The target was copper resistance protein C from Xanthomonas campestris pv. juglandis.

Target sequence: HPKLVVSSPVDNATVSAPATINLSFTEKLLPSLSGAELTMTKMPGMEMPPMKVAAKAAPSADGKSLIVTPDKPLSTGTYRLHWRVVSNDTHPVKGSISFSVK

Starting minibinder sequence: MTLEEKLEFLEKVKESTEEMFKKFRKKMRKMKKEGASREEMLEFMKLFMEYMKMYLEYAKEELQ

Computed backbone of the complex, before any changes:
């Protein structure tokens, strides 16, 4: 089963608006069956209902990472990236990371 | 999306905007109790409207 090794931003980090969000796994992923969805969960000063944020996921050159690129620069707020990945063992693994943009 | 799915999505947008306004009013009352100035409260109102606009733009794109 694929396992998340590291993410950029790291889970629960506060960072400047990242150009990409990178998720690295222990195994090569099947890109057509793997993906991620980005949501905003807080604006400055208050929580929000989850709002989907347009972003595209693509595999890394070695096939072990998902590289998620927002369509527009991220506004200040708190985000959650929901990911689902499948490797050659065909068993999907799901998870999420959260980060805040200052 | 089918027409029915679009209508269901619009209901969720309505519910989400109602929730956003409810949280906004609660935050404004808290700011007033904590001594926020009129200018600070107006700036938060403008900021809230910027994020509401972003949410509605997302909703519009989903209906394409």
């Amino acid at each position: 089963h694929p396992k998340l090794v590291v993410s950029s931003p790291v889970d629960n980090a506060t960072v400047s608006a990242p150009a990409t969000i990178n998720l690295s796994f222990t195994e090569k992923l099947l890109p057509s069956l793997s993906g991620a969805e980005l949501t905003m969960t807080k604006m400055p000063g208050m929580e929000m209902p989850p709002m989907k944020v347009a972003a595209k996921a693509a595999p890394s050159a070695d096939g072990k990472s998902l590289i998620v690129t927002p369509d527009k620069p991220l506004s200040t707020g708190t985000y959650r990236l929901h990911w689902r990945v499948v490797s050659n063992d065909t068993h999907p693994v799901k998870g999420s990371i959260s980060f805040s943009v200052k | 999306m089918t027409l029915e799915e679009k209508l269901e999505f619009l209901e969720k947008v309505k519910e989400s905007t109602e929730e956003m306004f409810k949280k906004f009013r609660k935050k404004m009352r808290k700011m007033k109790k904590e001594g926020a100035s009129r200018e600070e409260m107006l700036e938060f109102m403008k900021l809230f409207m910027e994020y509401m606009k972003m949410y509605l733009e997302y909703a519009k794109e989903e209906l394409q």

All structures and effects on binding described here came from computational prediction, not from laboratory measurement.

Round 1 examined F24Y in the binder's first helix, and predicted binding was essentially unaffected. Phe24 only grazed the target's Met46, and tyrosine did the same, so the added hydroxyl apparently found nothing useful to do. The starting design remained the current lead.

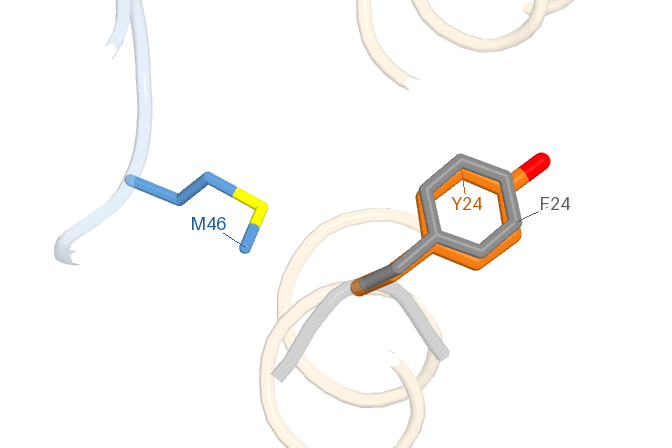
F24Y is shown beside the target's Met46, with the old side chain gray, the new one orange and the target blue. Dashes in these pictures mark polar contacts in a single prediction; the description keeps to bonds found in a majority of the models.

Round 2 combined L7F, S16G, A59V and K60R, and the modelled grip on the target tightened. Binder positions 7, 59 and 60 made no lasting target contact before or after. Ser16, in the first helix, had rested against the target's Pro49, which glycine only brushed. In the second helix, however, Tyr55 gained packing against the target's Met48 and Pro49, and Glu62 formed a salt bridge with its Lys52. Removing a side chain may have let this target loop settle closer, although this round alone could not credit any one substitution. All four were carried forward.

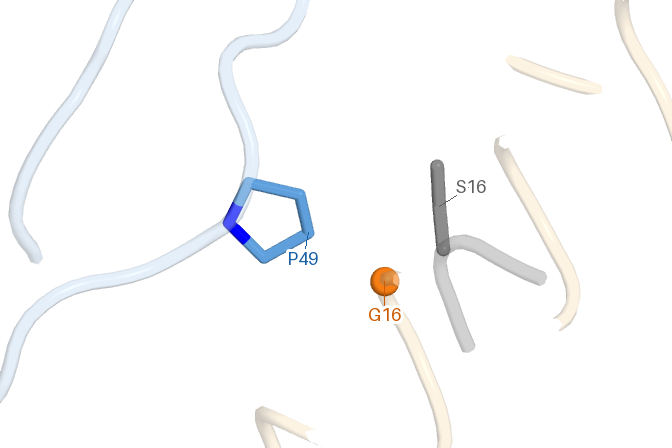
S16G is shown with the target's Pro49.

For K27T in round 3, the predicted binding outlook was negative. Lys27, in the first helix, had lain against the target's Gly45, while the shorter, branched threonine only skimmed that residue and Met46. The binder also lost Lys23's packing on the target's Glu47 and Glu62's salt bridge. A long side chain was probably needed to reach a glycine, which offers only backbone. Lys27 stayed.

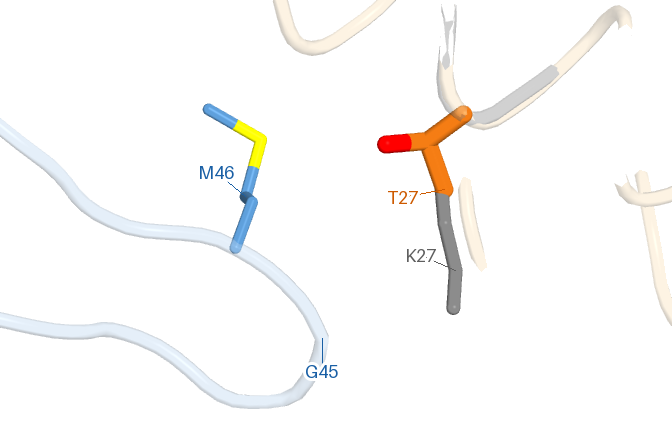
K27T is shown with the target's Gly45 and Met46.

In round 4, the E62Q variant's affinity was estimated to be lower than that of the current lead. Glutamine is about the size of glutamate but uncharged, and it kept no stable hold on the target's Lys52. The binder's Lys23 also came off the target's Glu47, and its Tyr51 off the target's Ser75. The charge pair at the end of the second helix appeared to matter, and Glu62 was retained.

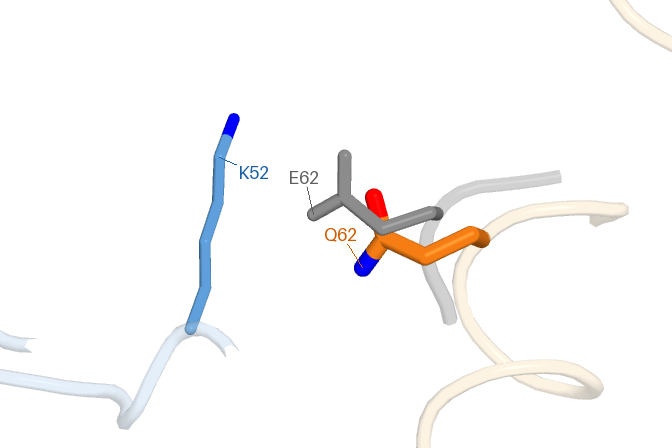
E62Q is shown with the target's Lys52.

Round 5 tested Y55I, and predicted binding was greatly diminished. The binder's Tyr55 had spanned the target's Met48, Pro49 and Met51, a nonpolar patch well suited to a broad aromatic ring. The variant could not be placed reliably on the target, so its contacts were unknown, but a shorter, branched isoleucine plausibly could not cover the same surface. The substitution was dropped.

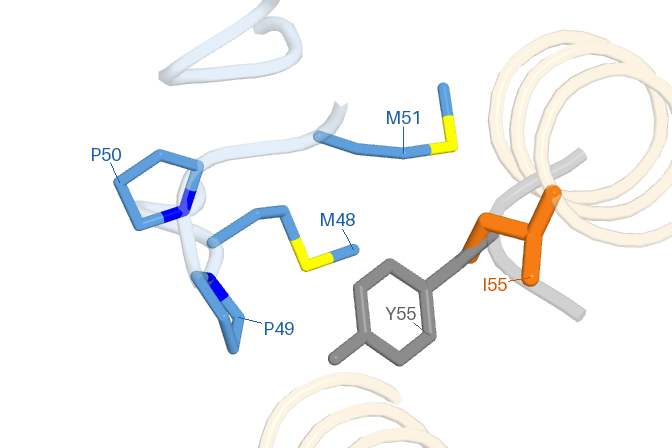
Y55I is shown with the target's Met48, Pro49, Pro50 and Met51.

Round 6 restored the original serine with G16S, and the computed grip loosened. Like glycine, serine made only glancing contact with the target's Pro49, but the surrounding interface shifted. The binder's Glu19, Met20 and Lys23 picked up the target's Pro49, Met51 and Met48, respectively, while Lys23 left the target's Glu47 and Tyr55 left its Met48 and Pro49. This reversal isolated glycine as a contributor to the gain in round 2, probably by making room for the loop to meet the binder's Tyr55. Gly16 was kept.

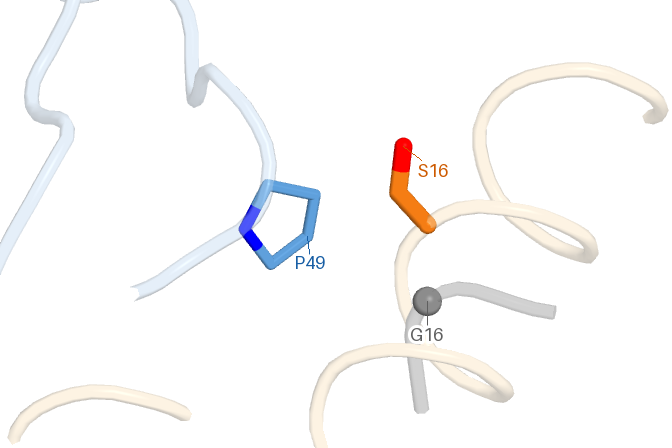
G16S is shown with the target's Pro49.

The predicted outlook for M52L in round 7 was slightly positive. Neither methionine nor leucine at this position in the second helix engaged the target consistently, so the contacts did not explain the small gain. The variant became the current lead.

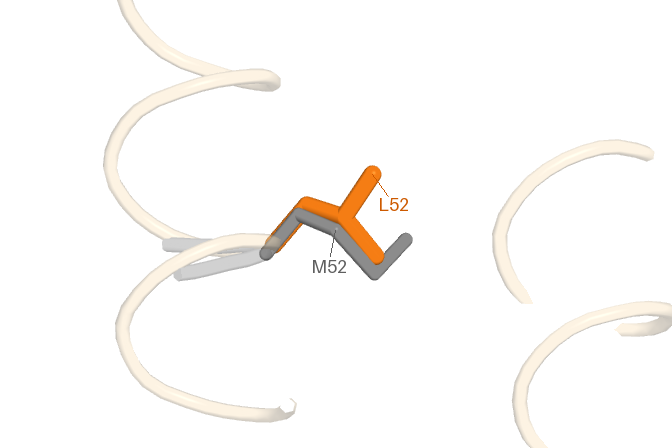
M52L is shown with no target residue near enough to draw.

Round 8 tried E62Q again, now alongside Leu52, and estimated affinity fell below that of the current lead. The binder's Glu62 had both packed against the target's Lys52 and paired with its charge, whereas glutamine scarcely reached it. The binder's Met20 and Phe24 also lost their packing on the target's Met48 and Met46, respectively. A second loss strengthened the case for a negative charge here, and Glu62 stayed.

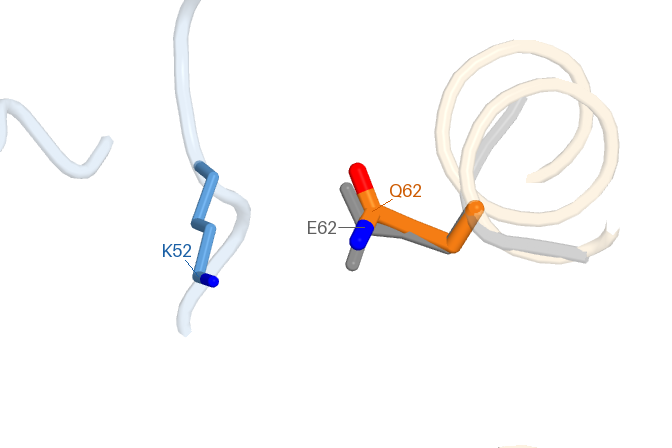
E62Q is shown beside the target's Lys52.

Round 9 examined R38K, M41Q, M49L and E50K together, and modelled binding was largely unchanged. All four lay in the binder's second helix, with no sustained target contact in either form. That probably explained why the set was tolerated despite including a charge reversal. None was carried forward.

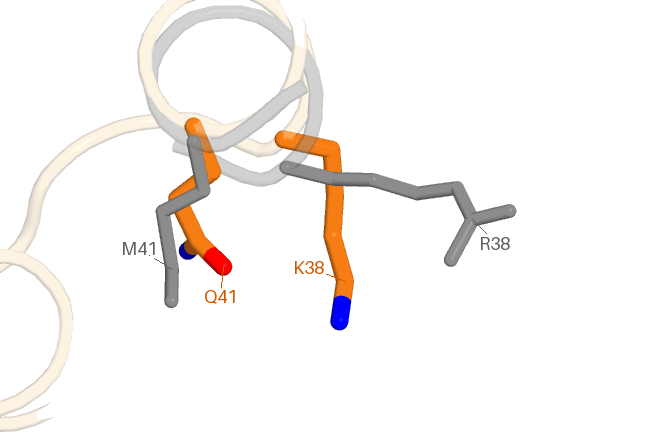
R38K and M41Q are shown with no target residue close enough to draw.

With K23N in round 10, the predicted grip tightened. Lys23, in the first helix, had packed on the target's Glu47 and formed a salt bridge with it. Asparagine instead hydrogen-bonded to that residue's backbone and lay against the target's Met46, which the binder's Phe24 ceased to pack on. A short amide holding the main chain may have suited this loop better than a flexible, exposed charge pair. The variant became the current lead.

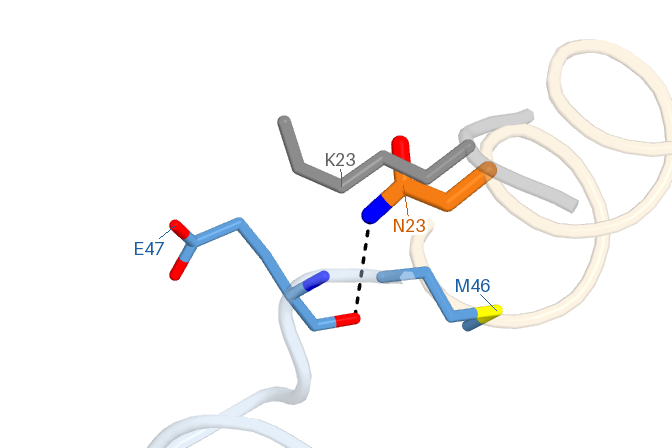
K23N is shown with the target's Met46 and Glu47.

For T2N in round 11, the computed outlook was neutral. Neither residue, in the binder's N-terminal loop, held on to the target. Elsewhere, the binder's Glu62 added packing on the target's Lys52, its Met20 left the target's Met48, and its Asn23 lost the backbone hydrogen bond. That loss carried no evident penalty, which cautioned against crediting the previous gain to the bond alone. Thr2 was retained.

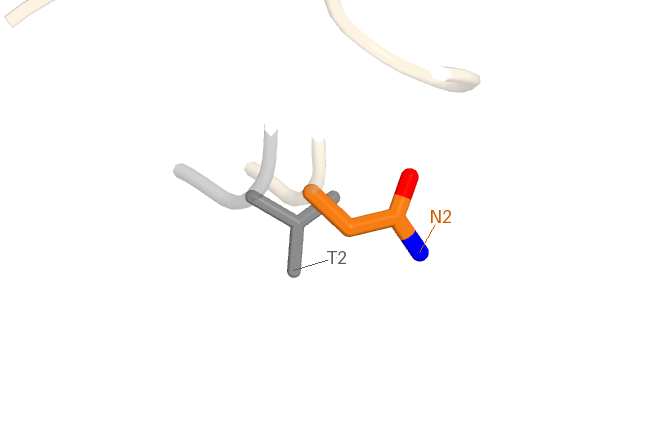
T2N is shown with no target residue within drawing range.

Round 12 combined L47F, Y55L, Y58V and E62Q, and affinity was estimated to be far below that of the current lead. All four changed the contact face of the second helix. Leu47 had covered the target's Met43 and Pro44, Tyr55 its Met48, Pro49 and Met51, and Tyr58 its Met51 and Lys52, while Glu62 supplied the salt bridge. No dependable bound arrangement emerged for the variant. Earlier rounds made binder positions 55 and 62 likely contributors, but the individual effects could not be separated. The set was discarded.

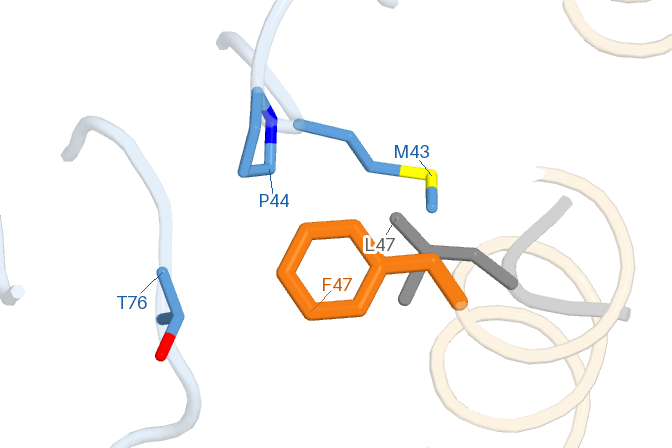
L47F is shown with the target's Met43, Pro44 and Thr76.

Round 13 tested E57D, which left predicted binding about where it was. The substitution shortened an acidic side chain in the second helix, and neither version made persistent target contact. The binder's Glu62 gained packing on the target's Lys52 without apparent benefit, and Glu57 stayed.

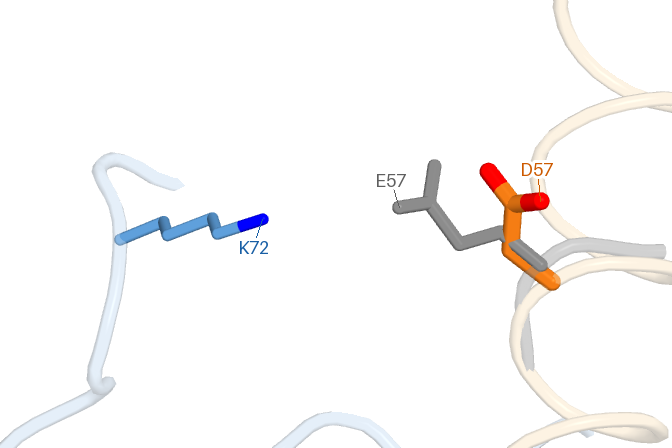
E57D is shown with the target's Lys72.

With L47V in round 14, the modelled grip neither tightened nor loosened appreciably. The binder's Leu47 had touched both Met43 and Pro44 of the target, while the smaller valine kept only Pro44. The lost contact may have been dispensable because the binder's Phe44, Phe48 and Tyr51 also covered that methionine. The current lead was unchanged.

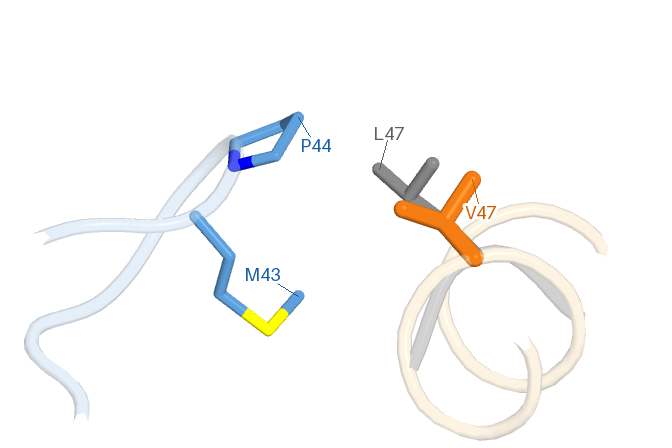
L47V is shown with the target's Met43 and Pro44.

The predicted outlook for G16A in round 15 was negative. Alanine packed on the target's Pro49 more fully than glycine had. The binder's Glu19 and Phe44 also gained packing on the target's Pro49 and Gly45, respectively, and its Glu57 formed a salt bridge with the target's Lys72. However, the binder's Tyr55 lost the target's Met48 and Pro49, as it had with serine, and its Tyr58 lost the target's Met51. Even a methyl group seemed enough to hold the loop away from the tyrosines, and the new contacts did not compensate. Gly16 was kept.

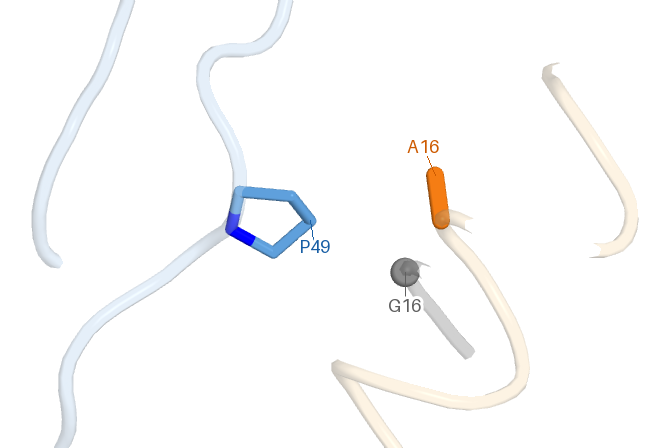
G16A is shown with the target's Pro49.

The best design overall was the one from round 10, carrying L7F, S16G, K23N, M52L, A59V and K60R. It was predicted to bind far better than the starting design, and its interface was modelled with confidence.

Final sequence: MTLEEKFEFLEKVKEGTEEMFKNFRKKMRKMKKEGASREEMLEFMKLFMEYLKMYLEYVREELQ

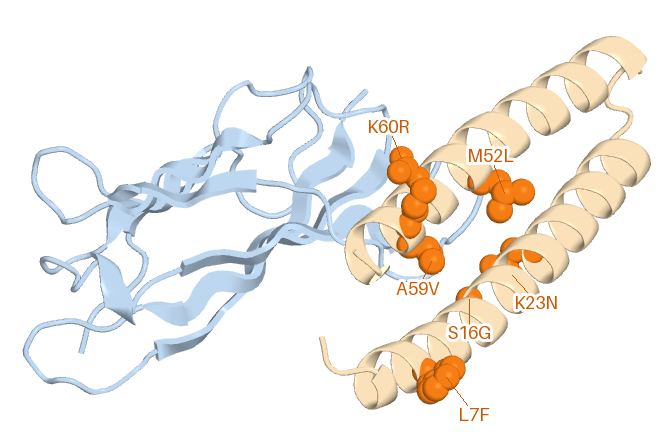
The final complex is shown with the target pale blue, the binder pale orange and the side chains that differ from the start as orange spheres.

Overall, the predictions favored a binder that cradled the target's methionine- and proline-rich loop, from Met43 to Lys52, in aromatic and other nonpolar side chains. The clearest preference was for tyrosine at binder position 55, spread over the target's Met48, Pro49 and Met51. The binder's Met20, Phe44, Phe48, Tyr51, Met54 and Tyr58 extended that surface, with Tyr51 also hydrogen-bonding to the backbone of the target's Thr76, although none of these was varied alone. Binder position 47 accepted either leucine or valine.

Around that core, the predictions favored glycine at binder position 16 beside the target's Pro49, asparagine at 23 against its Met46 and Glu47, a long lysine at 27 reaching its Gly45, and a negative charge at 62 facing its Lys52. They argued against adding even a small side chain at 16, shortening 27 to threonine, neutralizing 62 or trading the ring at 55 for an aliphatic group. New contacts gained at the expense of the binder's Tyr55 packing were, in these models, a poor exchange.